Designing a minibinder for the Mextli KH domain

The target is the KH domain of eukaryotic translation initiation factor 4E-binding protein Mextli, from Drosophila melanogaster.

Target sequence: YCKDEVVIRNADSGKVMGIKGRRVHMIEELSETIISFQRVNPGAKERLVQITGPAEDKINYAKQLM

Starting minibinder: PSIKEQIQQLKDLQQHIVQAAFSDDPNIVRRLGLESNLKVKTVPALNYKNAKTQEEVENFSVDEIYDYLYDILSAIAKKLREKEAELAAQQ

Predicted structure:
Amino acid sequence: YCKDEVVIRNADSGKVMGIKGRRVHMIEELSETIISFQRVNPGAKERLVQITGPAEDKINYAKQLM
Amino acid sequence: PSIKEQIQQLKDLQQHIVQAAFSDDPNIVRRLGLESNLKVKTVPALNYKNAKTQEEVENFSVDEIYDYLYDILSAIAKKLREKEAELAAQQ
Repeated sequence: YCKDEVVIRNADSGKVMGIKGRRVHMIEELSETIISFQRVNPGAKERLVQITGPAEDKINYAKQLM
Repeated sequence: PSIKEQIQQLKDLQQHIVQAAFSDDPNIVRRLGLESNLKVKTVPALNYKNAKTQEEVENFSVDEIYDYLYDILSAIAKKLREKEAELAAQQ
């Protein structure tokens, strides 16, 4: 399995997740990945998002949909 | 159509709906959502059980269009897994 991390703005995290997390859940299903949002300190402007998948092309597809 | 043709039709439909479902622009989501709803009906292999009429989709809120498209995408993904397993079993 492969792991990768991307940086997103905290202001965008709600948009990436969608209502009740349904957007990010659909990304996981379509790309066959697991997407995990890392905790950040209060006031942080960015956060790390870890993407775990079976191959690099699946992870890249998840990044594209985000 | 053959199993291979059914798989390709499902993949083409999936790609079209992804463009709508992951768009940030509500006007694009509405337009492509209506187009996607028409295309769902042209792919018998999907046999989507919760299909809505064009009038029903026209009356959806943007959030309801997203939910509808996500449900269709989930159904497509499931059907693709079934068809690809069936193809593999044929050799």

All structures and changes in binding described here are computed, not measured.

1. Problem: Binder residues Q54, in helix 3, and I72 and A85, in helix 4, make no steady contact with the target. What does Q54Y/I72V/A85E do? Solution: Computed binding goes down, and the starting design stays. None of the new side chains holds a contact either, so the interface does not explain the loss.

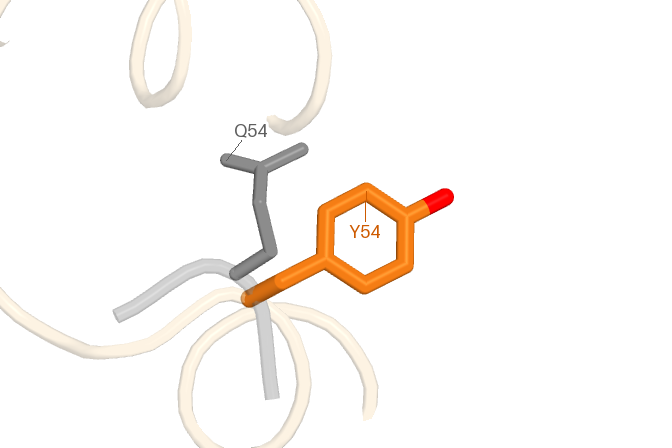
Q54Y, with the old side chain gray and the new one orange; target residues, blue in close-ups, are too distant to draw here. Dashes in these pictures mark polar contacts in a single prediction; the text follows the consensus of the predictions, so the two can differ.

2. Problem: The binder's F22, in helix 1, packs against target R23, M26, I27, L30 and L65. Its loop residue D24 forms a salt bridge with target K15, and its L73, in helix 4, rests on target M26. How does F22D/D24E/L73V fare? Solution: The predicted loss is large, and the variant is dropped. It cannot be confidently placed on the target. Putting a charge against a mostly hydrophobic patch is a plausible cause, but this round cannot separate the substitutions.

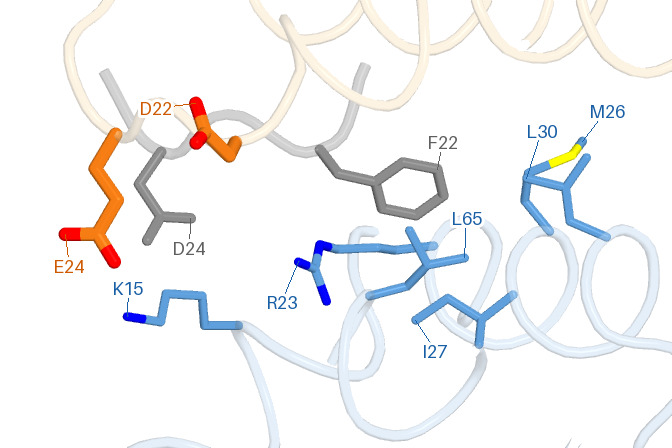
F22D and D24E, laid onto the earlier design's pose, with target K15, R23, M26, I27, L30 and L65.

3. Problem: S74, in binder helix 4, hydrogen-bonds to target E29. What follows from S74H? Solution: The substitution is predicted to be tolerated, with binding about the same, and is not kept. Histidine retains the hydrogen bond and also leans on E29, while binder R81 gains a salt bridge to that glutamate. Extra polar contacts here may only repay the cost of displacing water.

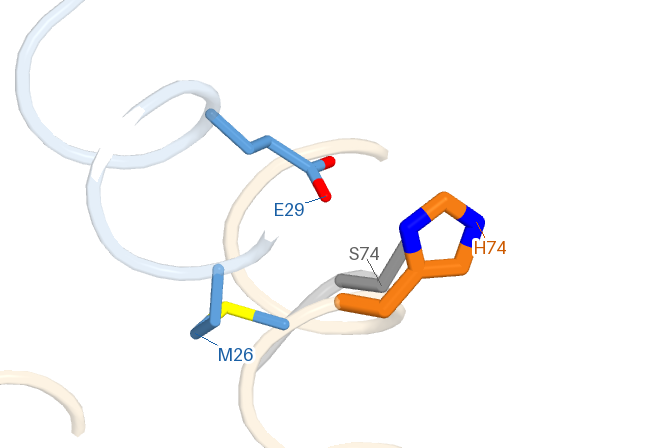
S74H beside target M26 and E29.

4. Problem: Binder L73 lies against target M26. What happens with L73Y? Solution: Predicted affinity decreases sharply, so leucine stays. No reliable bound arrangement emerges. Tyrosine's rigid ring and hydroxyl may fit poorly in a space suited to an aliphatic side chain.

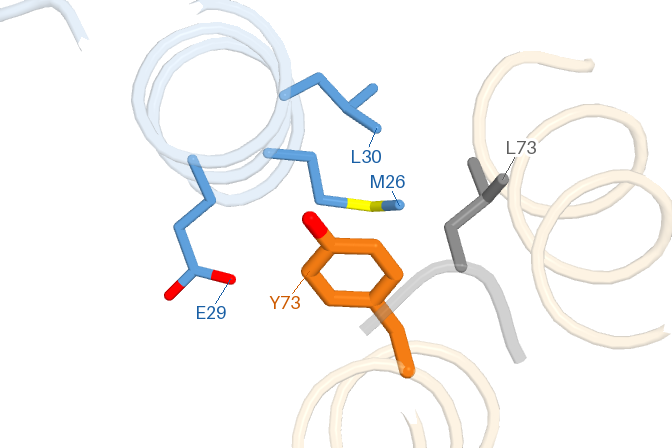
L73Y with target M26, E29 and L30.

5. Problem: Q14, in binder helix 1, only grazes target L30, while binder L73 and S74 contact target M26 and E29, respectively. What is the effect of Q14F/L73M/S74D? Solution: The variant is predicted to bind more weakly and is set aside. F14 settles on target L30, and M73 on M26 and L30. Binder D74 trades the E29 hydrogen bond for a salt bridge to target R22, which binder D71 also engages. However, binder D24 and D67 lose their packing on target K15 and R22, respectively. These losses may outweigh the additions, though no single substitution can be blamed.

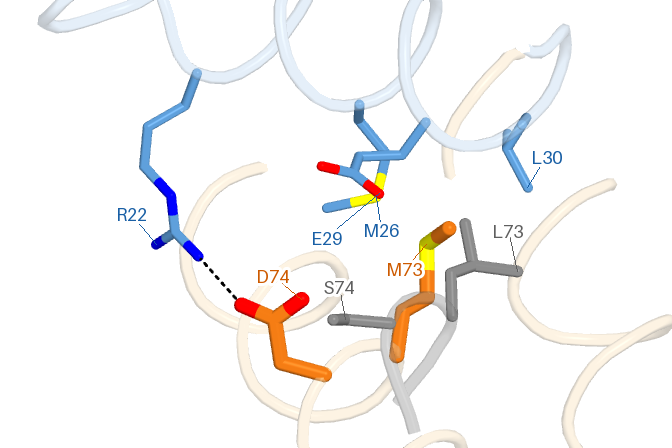
S74D and L73M with target R22, M26, E29 and L30.

6. Problem: L34, in binder helix 2, has no lasting contact with the target. Does L34K change anything? Solution: Computed binding goes up, and this becomes the best design so far. K34 makes no steady contact either. Elsewhere, binder D71 gains a salt bridge with target R22, and binder D67 stops packing against that arginine. The effect may be indirect, but the contacts do not show how the lysine produces it.

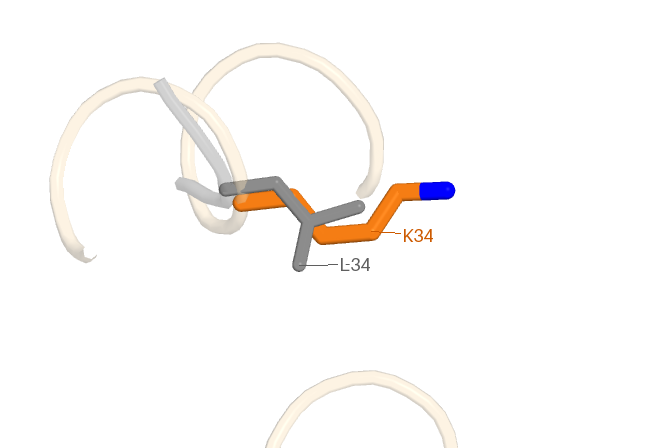
L34K, with no target residue near enough to draw.

7. Problem: N50 sits in a binder loop, without a stable target contact. How does N50G compare with the best design so far? Solution: Predicted affinity is essentially unchanged, and asparagine is retained. Glycine does not engage the target either, which suggests that this side chain matters little to the interface.

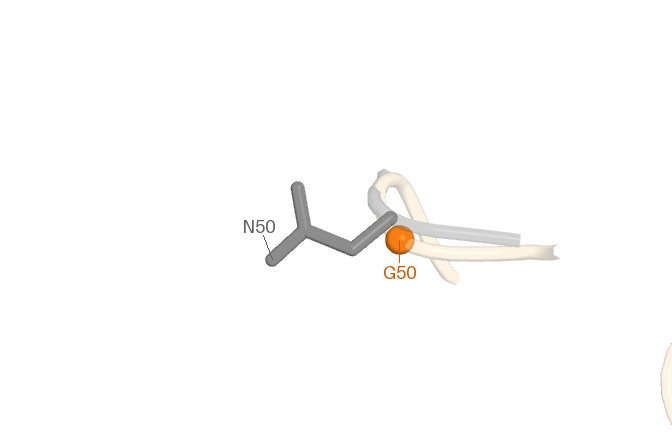
N50G, with no target residue within drawing distance.

8. Problem: R81, in binder helix 4, just brushes target E29. What does the charge reversal R81E do? Solution: It is predicted to be tolerated, but brings no gain and is not carried forward. E81 has no steady target contact. Together with round 3, this suggests that pairing binder position 81 with target E29 is worth little.

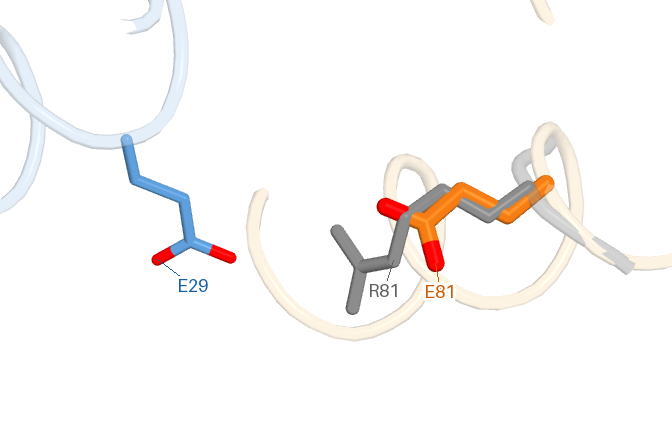
R81E near target E29.

9. Problem: The ring of binder F22 lies on target R23, M26, I27, L30 and L65. What comes of F22I? Solution: Computed binding goes down steeply, and phenylalanine stays. The variant has no dependable placement on the target. Hydrophobicity alone seems insufficient, since the shorter, branched isoleucine probably cannot cover the same surface as a flat ring.

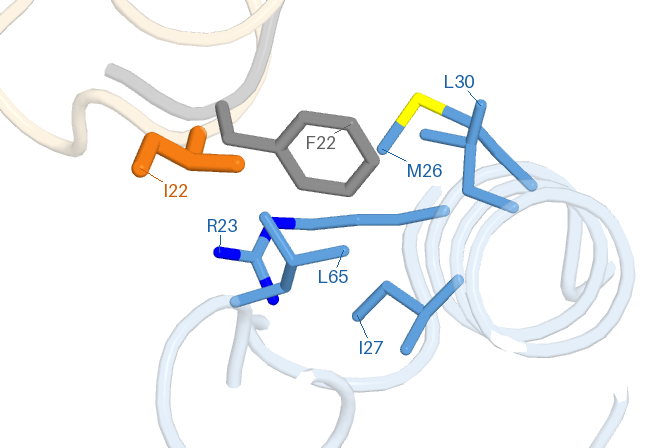
F22I among target R23, M26, I27, L30 and L65.

10. Problem: Binder L73 makes a nonpolar contact with target M26. How does L73K fare? Solution: The substitution is predicted to be very damaging and is discarded. The modelled complex is too uncertain to give contacts. Burying lysine's charge beside methionine is likely to be costly.

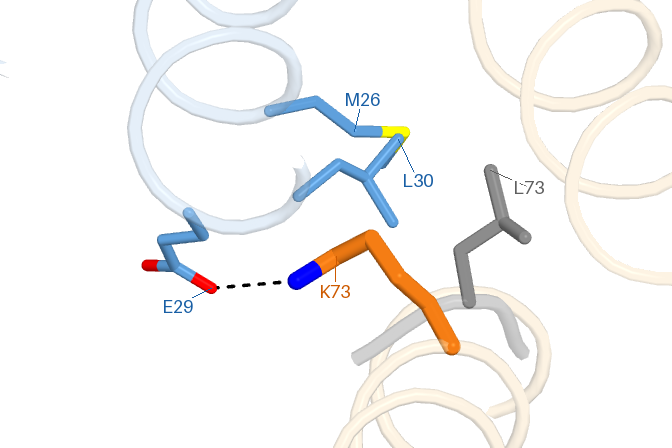
L73K with target M26, E29 and L30.

11. Problem: In the best design so far, Q14 rests on target L30, loop residue A45 has no steady contact, and S74 lightly touches target M26 and E29. What does Q14M/A45F/S74K bring? Solution: It brings a large predicted loss and is not kept. M14 reaches target L30 and Y61, F45 holds no contact, and K74 only skims target E29. The binder shifts, losing its D63 contact with target I19 and its D71 salt bridge with target R22. That displacement may explain the loss, but which substitution drives it is unclear.

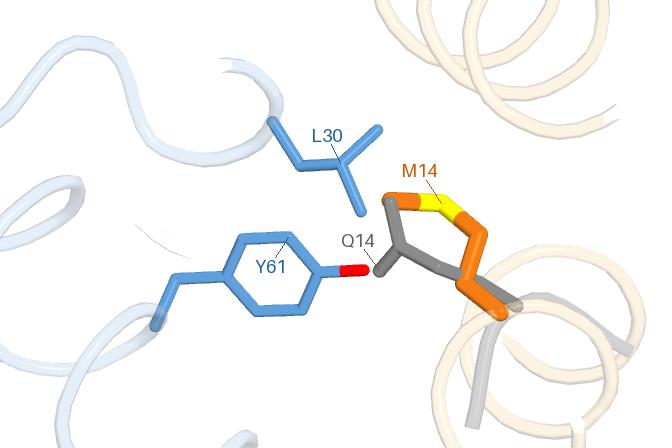
Q14M with target L30 and Y61, the old binder laid onto the new pose.

12. Problem: Binder Q14 touches target L30, binder F22 covers the patch around target I27, and binder L73 meets target M26. What is the result of Q14I/F22I/L73K? Solution: Predicted affinity decreases greatly, and none of the substitutions is adopted. No convincing complex forms in the model. F22I and L73K each cause a large predicted loss alone and probably account for this one, leaving the effect of Q14I unknown.

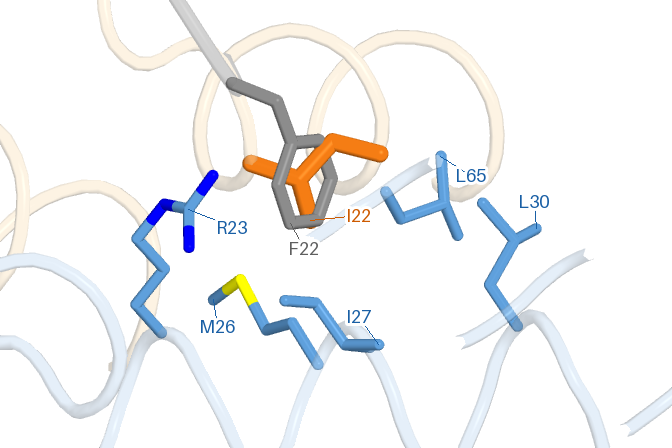
F22I facing target R23, M26, I27, L30 and L65.

13. Problem: Binder F22 occupies that same patch, binder D24 pairs with target K15, and A77, in binder helix 4, scarcely reaches target E29. What happens with F22W/D24H/A77R? Solution: The variant is predicted to bind far more weakly and is dropped. It sits differently, with W22 against target K15 and R23, and H24 against target G14. R77 hydrogen-bonds to the backbone of target E29 and forms a salt bridge with target E32. These contacts apparently cannot replace the hydrophobic packing at position 22 and the salt bridge at position 24. Tryptophan may be too large for the patch, though it is not tested alone.

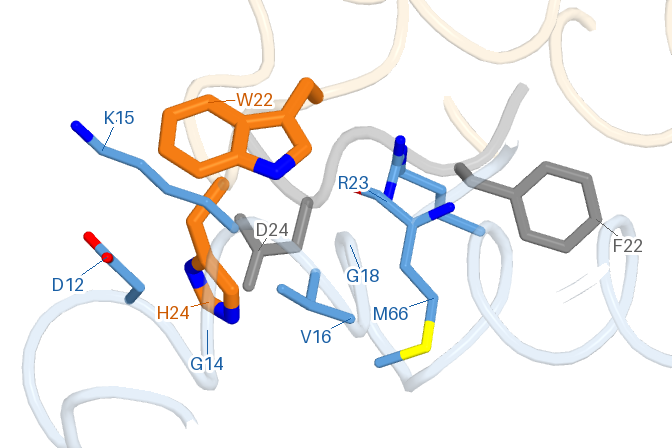
F22W and D24H near target G14, K15 and R23, the old binder laid onto the new pose.

14. Problem: Binder F22 contacts target R23 and the nonpolar M26, I27, L30 and L65. What does F22D do by itself? Solution: Computed binding falls a long way, so F22 remains. The binder's position on the target becomes uncertain. Although aspartate could in principle pair with arginine, it is probably too small and polar for this surface. This substitution alone could account for round 2.

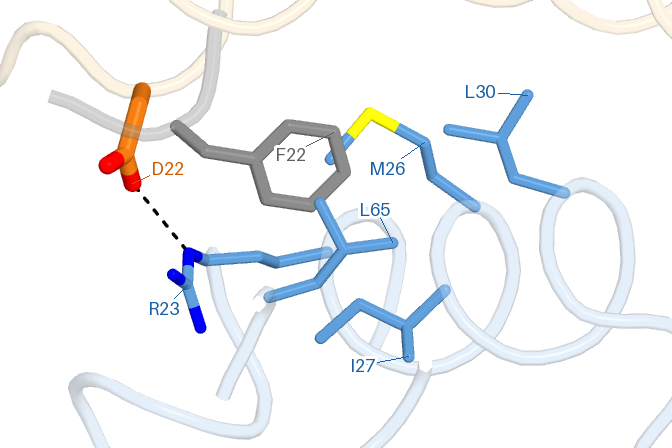
F22D with target R23, M26, I27, L30 and L65.

15. Problem: V18, in binder helix 1, makes glancing contact with target L30, Y61 and L65. In binder helix 4, D63 rests on target I19, and Y70 lies across target R22, R23 and M26. How does V18L/D63M/Y70D fare? Solution: The combination is predicted to be severely damaging and is rejected. It yields no trustworthy bound structure. Removing the tyrosine ring from the methionine and the long arginine side chains is a likely cause, but the other substitutions may contribute.

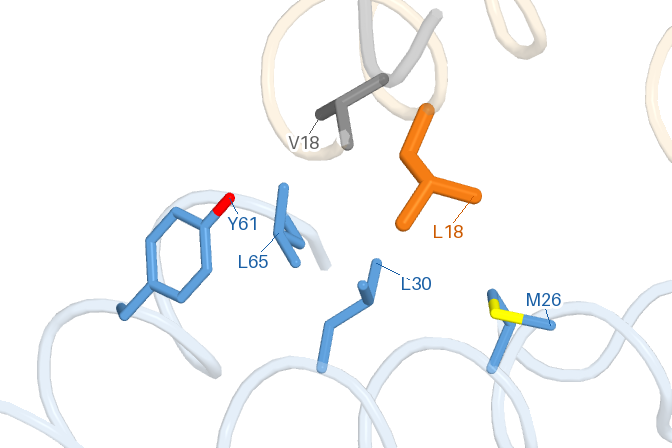
V18L, laid onto the earlier design's pose, with target M26, L30, Y61 and L65.

16. Problem: Binder A45 and A85 have no steady target contact, and binder A77 only grazes target E29. What is the effect of A45P/A77L/A85E? Solution: The variant is predicted to bind more tightly, and all its substitutions are kept. L77 packs against target E29 and L30, and binder V18 now settles onto L30 too, while P45 and E85 hold no contact. Wider hydrophobic packing through L77 is a plausible reason, though no variant isolates it.

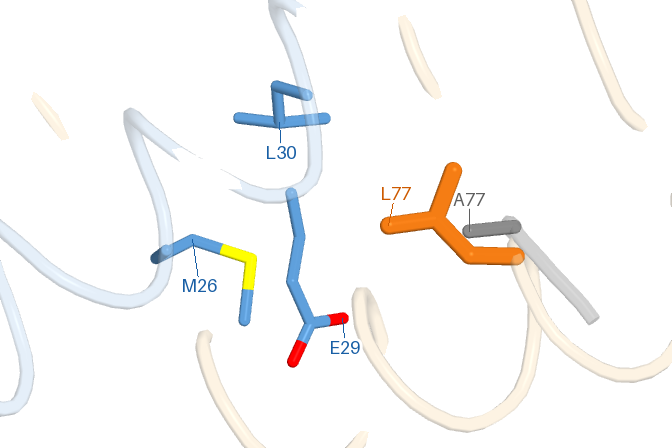
A77L with target M26, E29 and L30.

The best design overall carries L34K/A45P/A77L/A85E. It is predicted to bind far more tightly than the start, and its interface is modelled with confidence.

Final sequence: PSIKEQIQQLKDLQQHIVQAAFSDDPNIVRRLGKESNLKVKTVPPLNYKNAKTQEEVENFSVDEIYDYLYDILSAILKKLREKEEELAAQQ

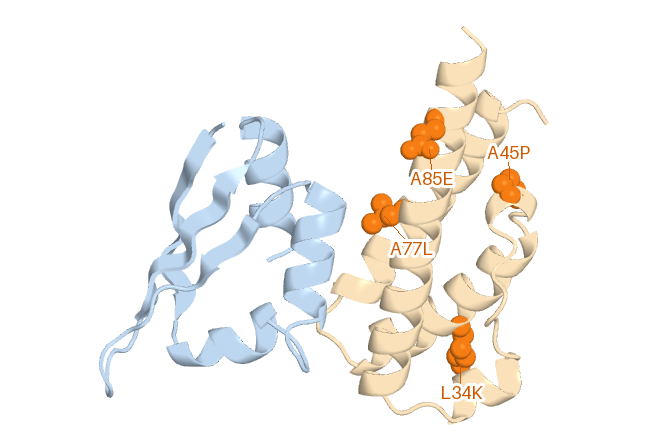
The whole final complex, with the target pale blue, the binder pale orange and the side chains that differ from the start as orange spheres.

What does this target want from a binder? The predictions favor close nonpolar packing on the helical surface formed by target M26, I27, L30 and L65. On the binder, that means phenylalanine at 22 and leucine at 73, the choices best supported by single substitutions. Tyrosine at 70, valine at 18 and leucine at 77 extend the packing, with Q14 alongside, though the evidence for these comes from combined substitutions.

Around this core, the favored design uses acidic side chains: D24 pairs with target K15, D67 and D71 pair with target R22, and D63 rests on target I19. The predictions also favor lysine at binder position 34, for reasons the contacts leave open.

They disfavor aspartate or isoleucine at binder position 22, lysine or tyrosine at 73, and combinations that move the binder off its established contacts. Extra polar links to target E29 bring no evident predicted gain.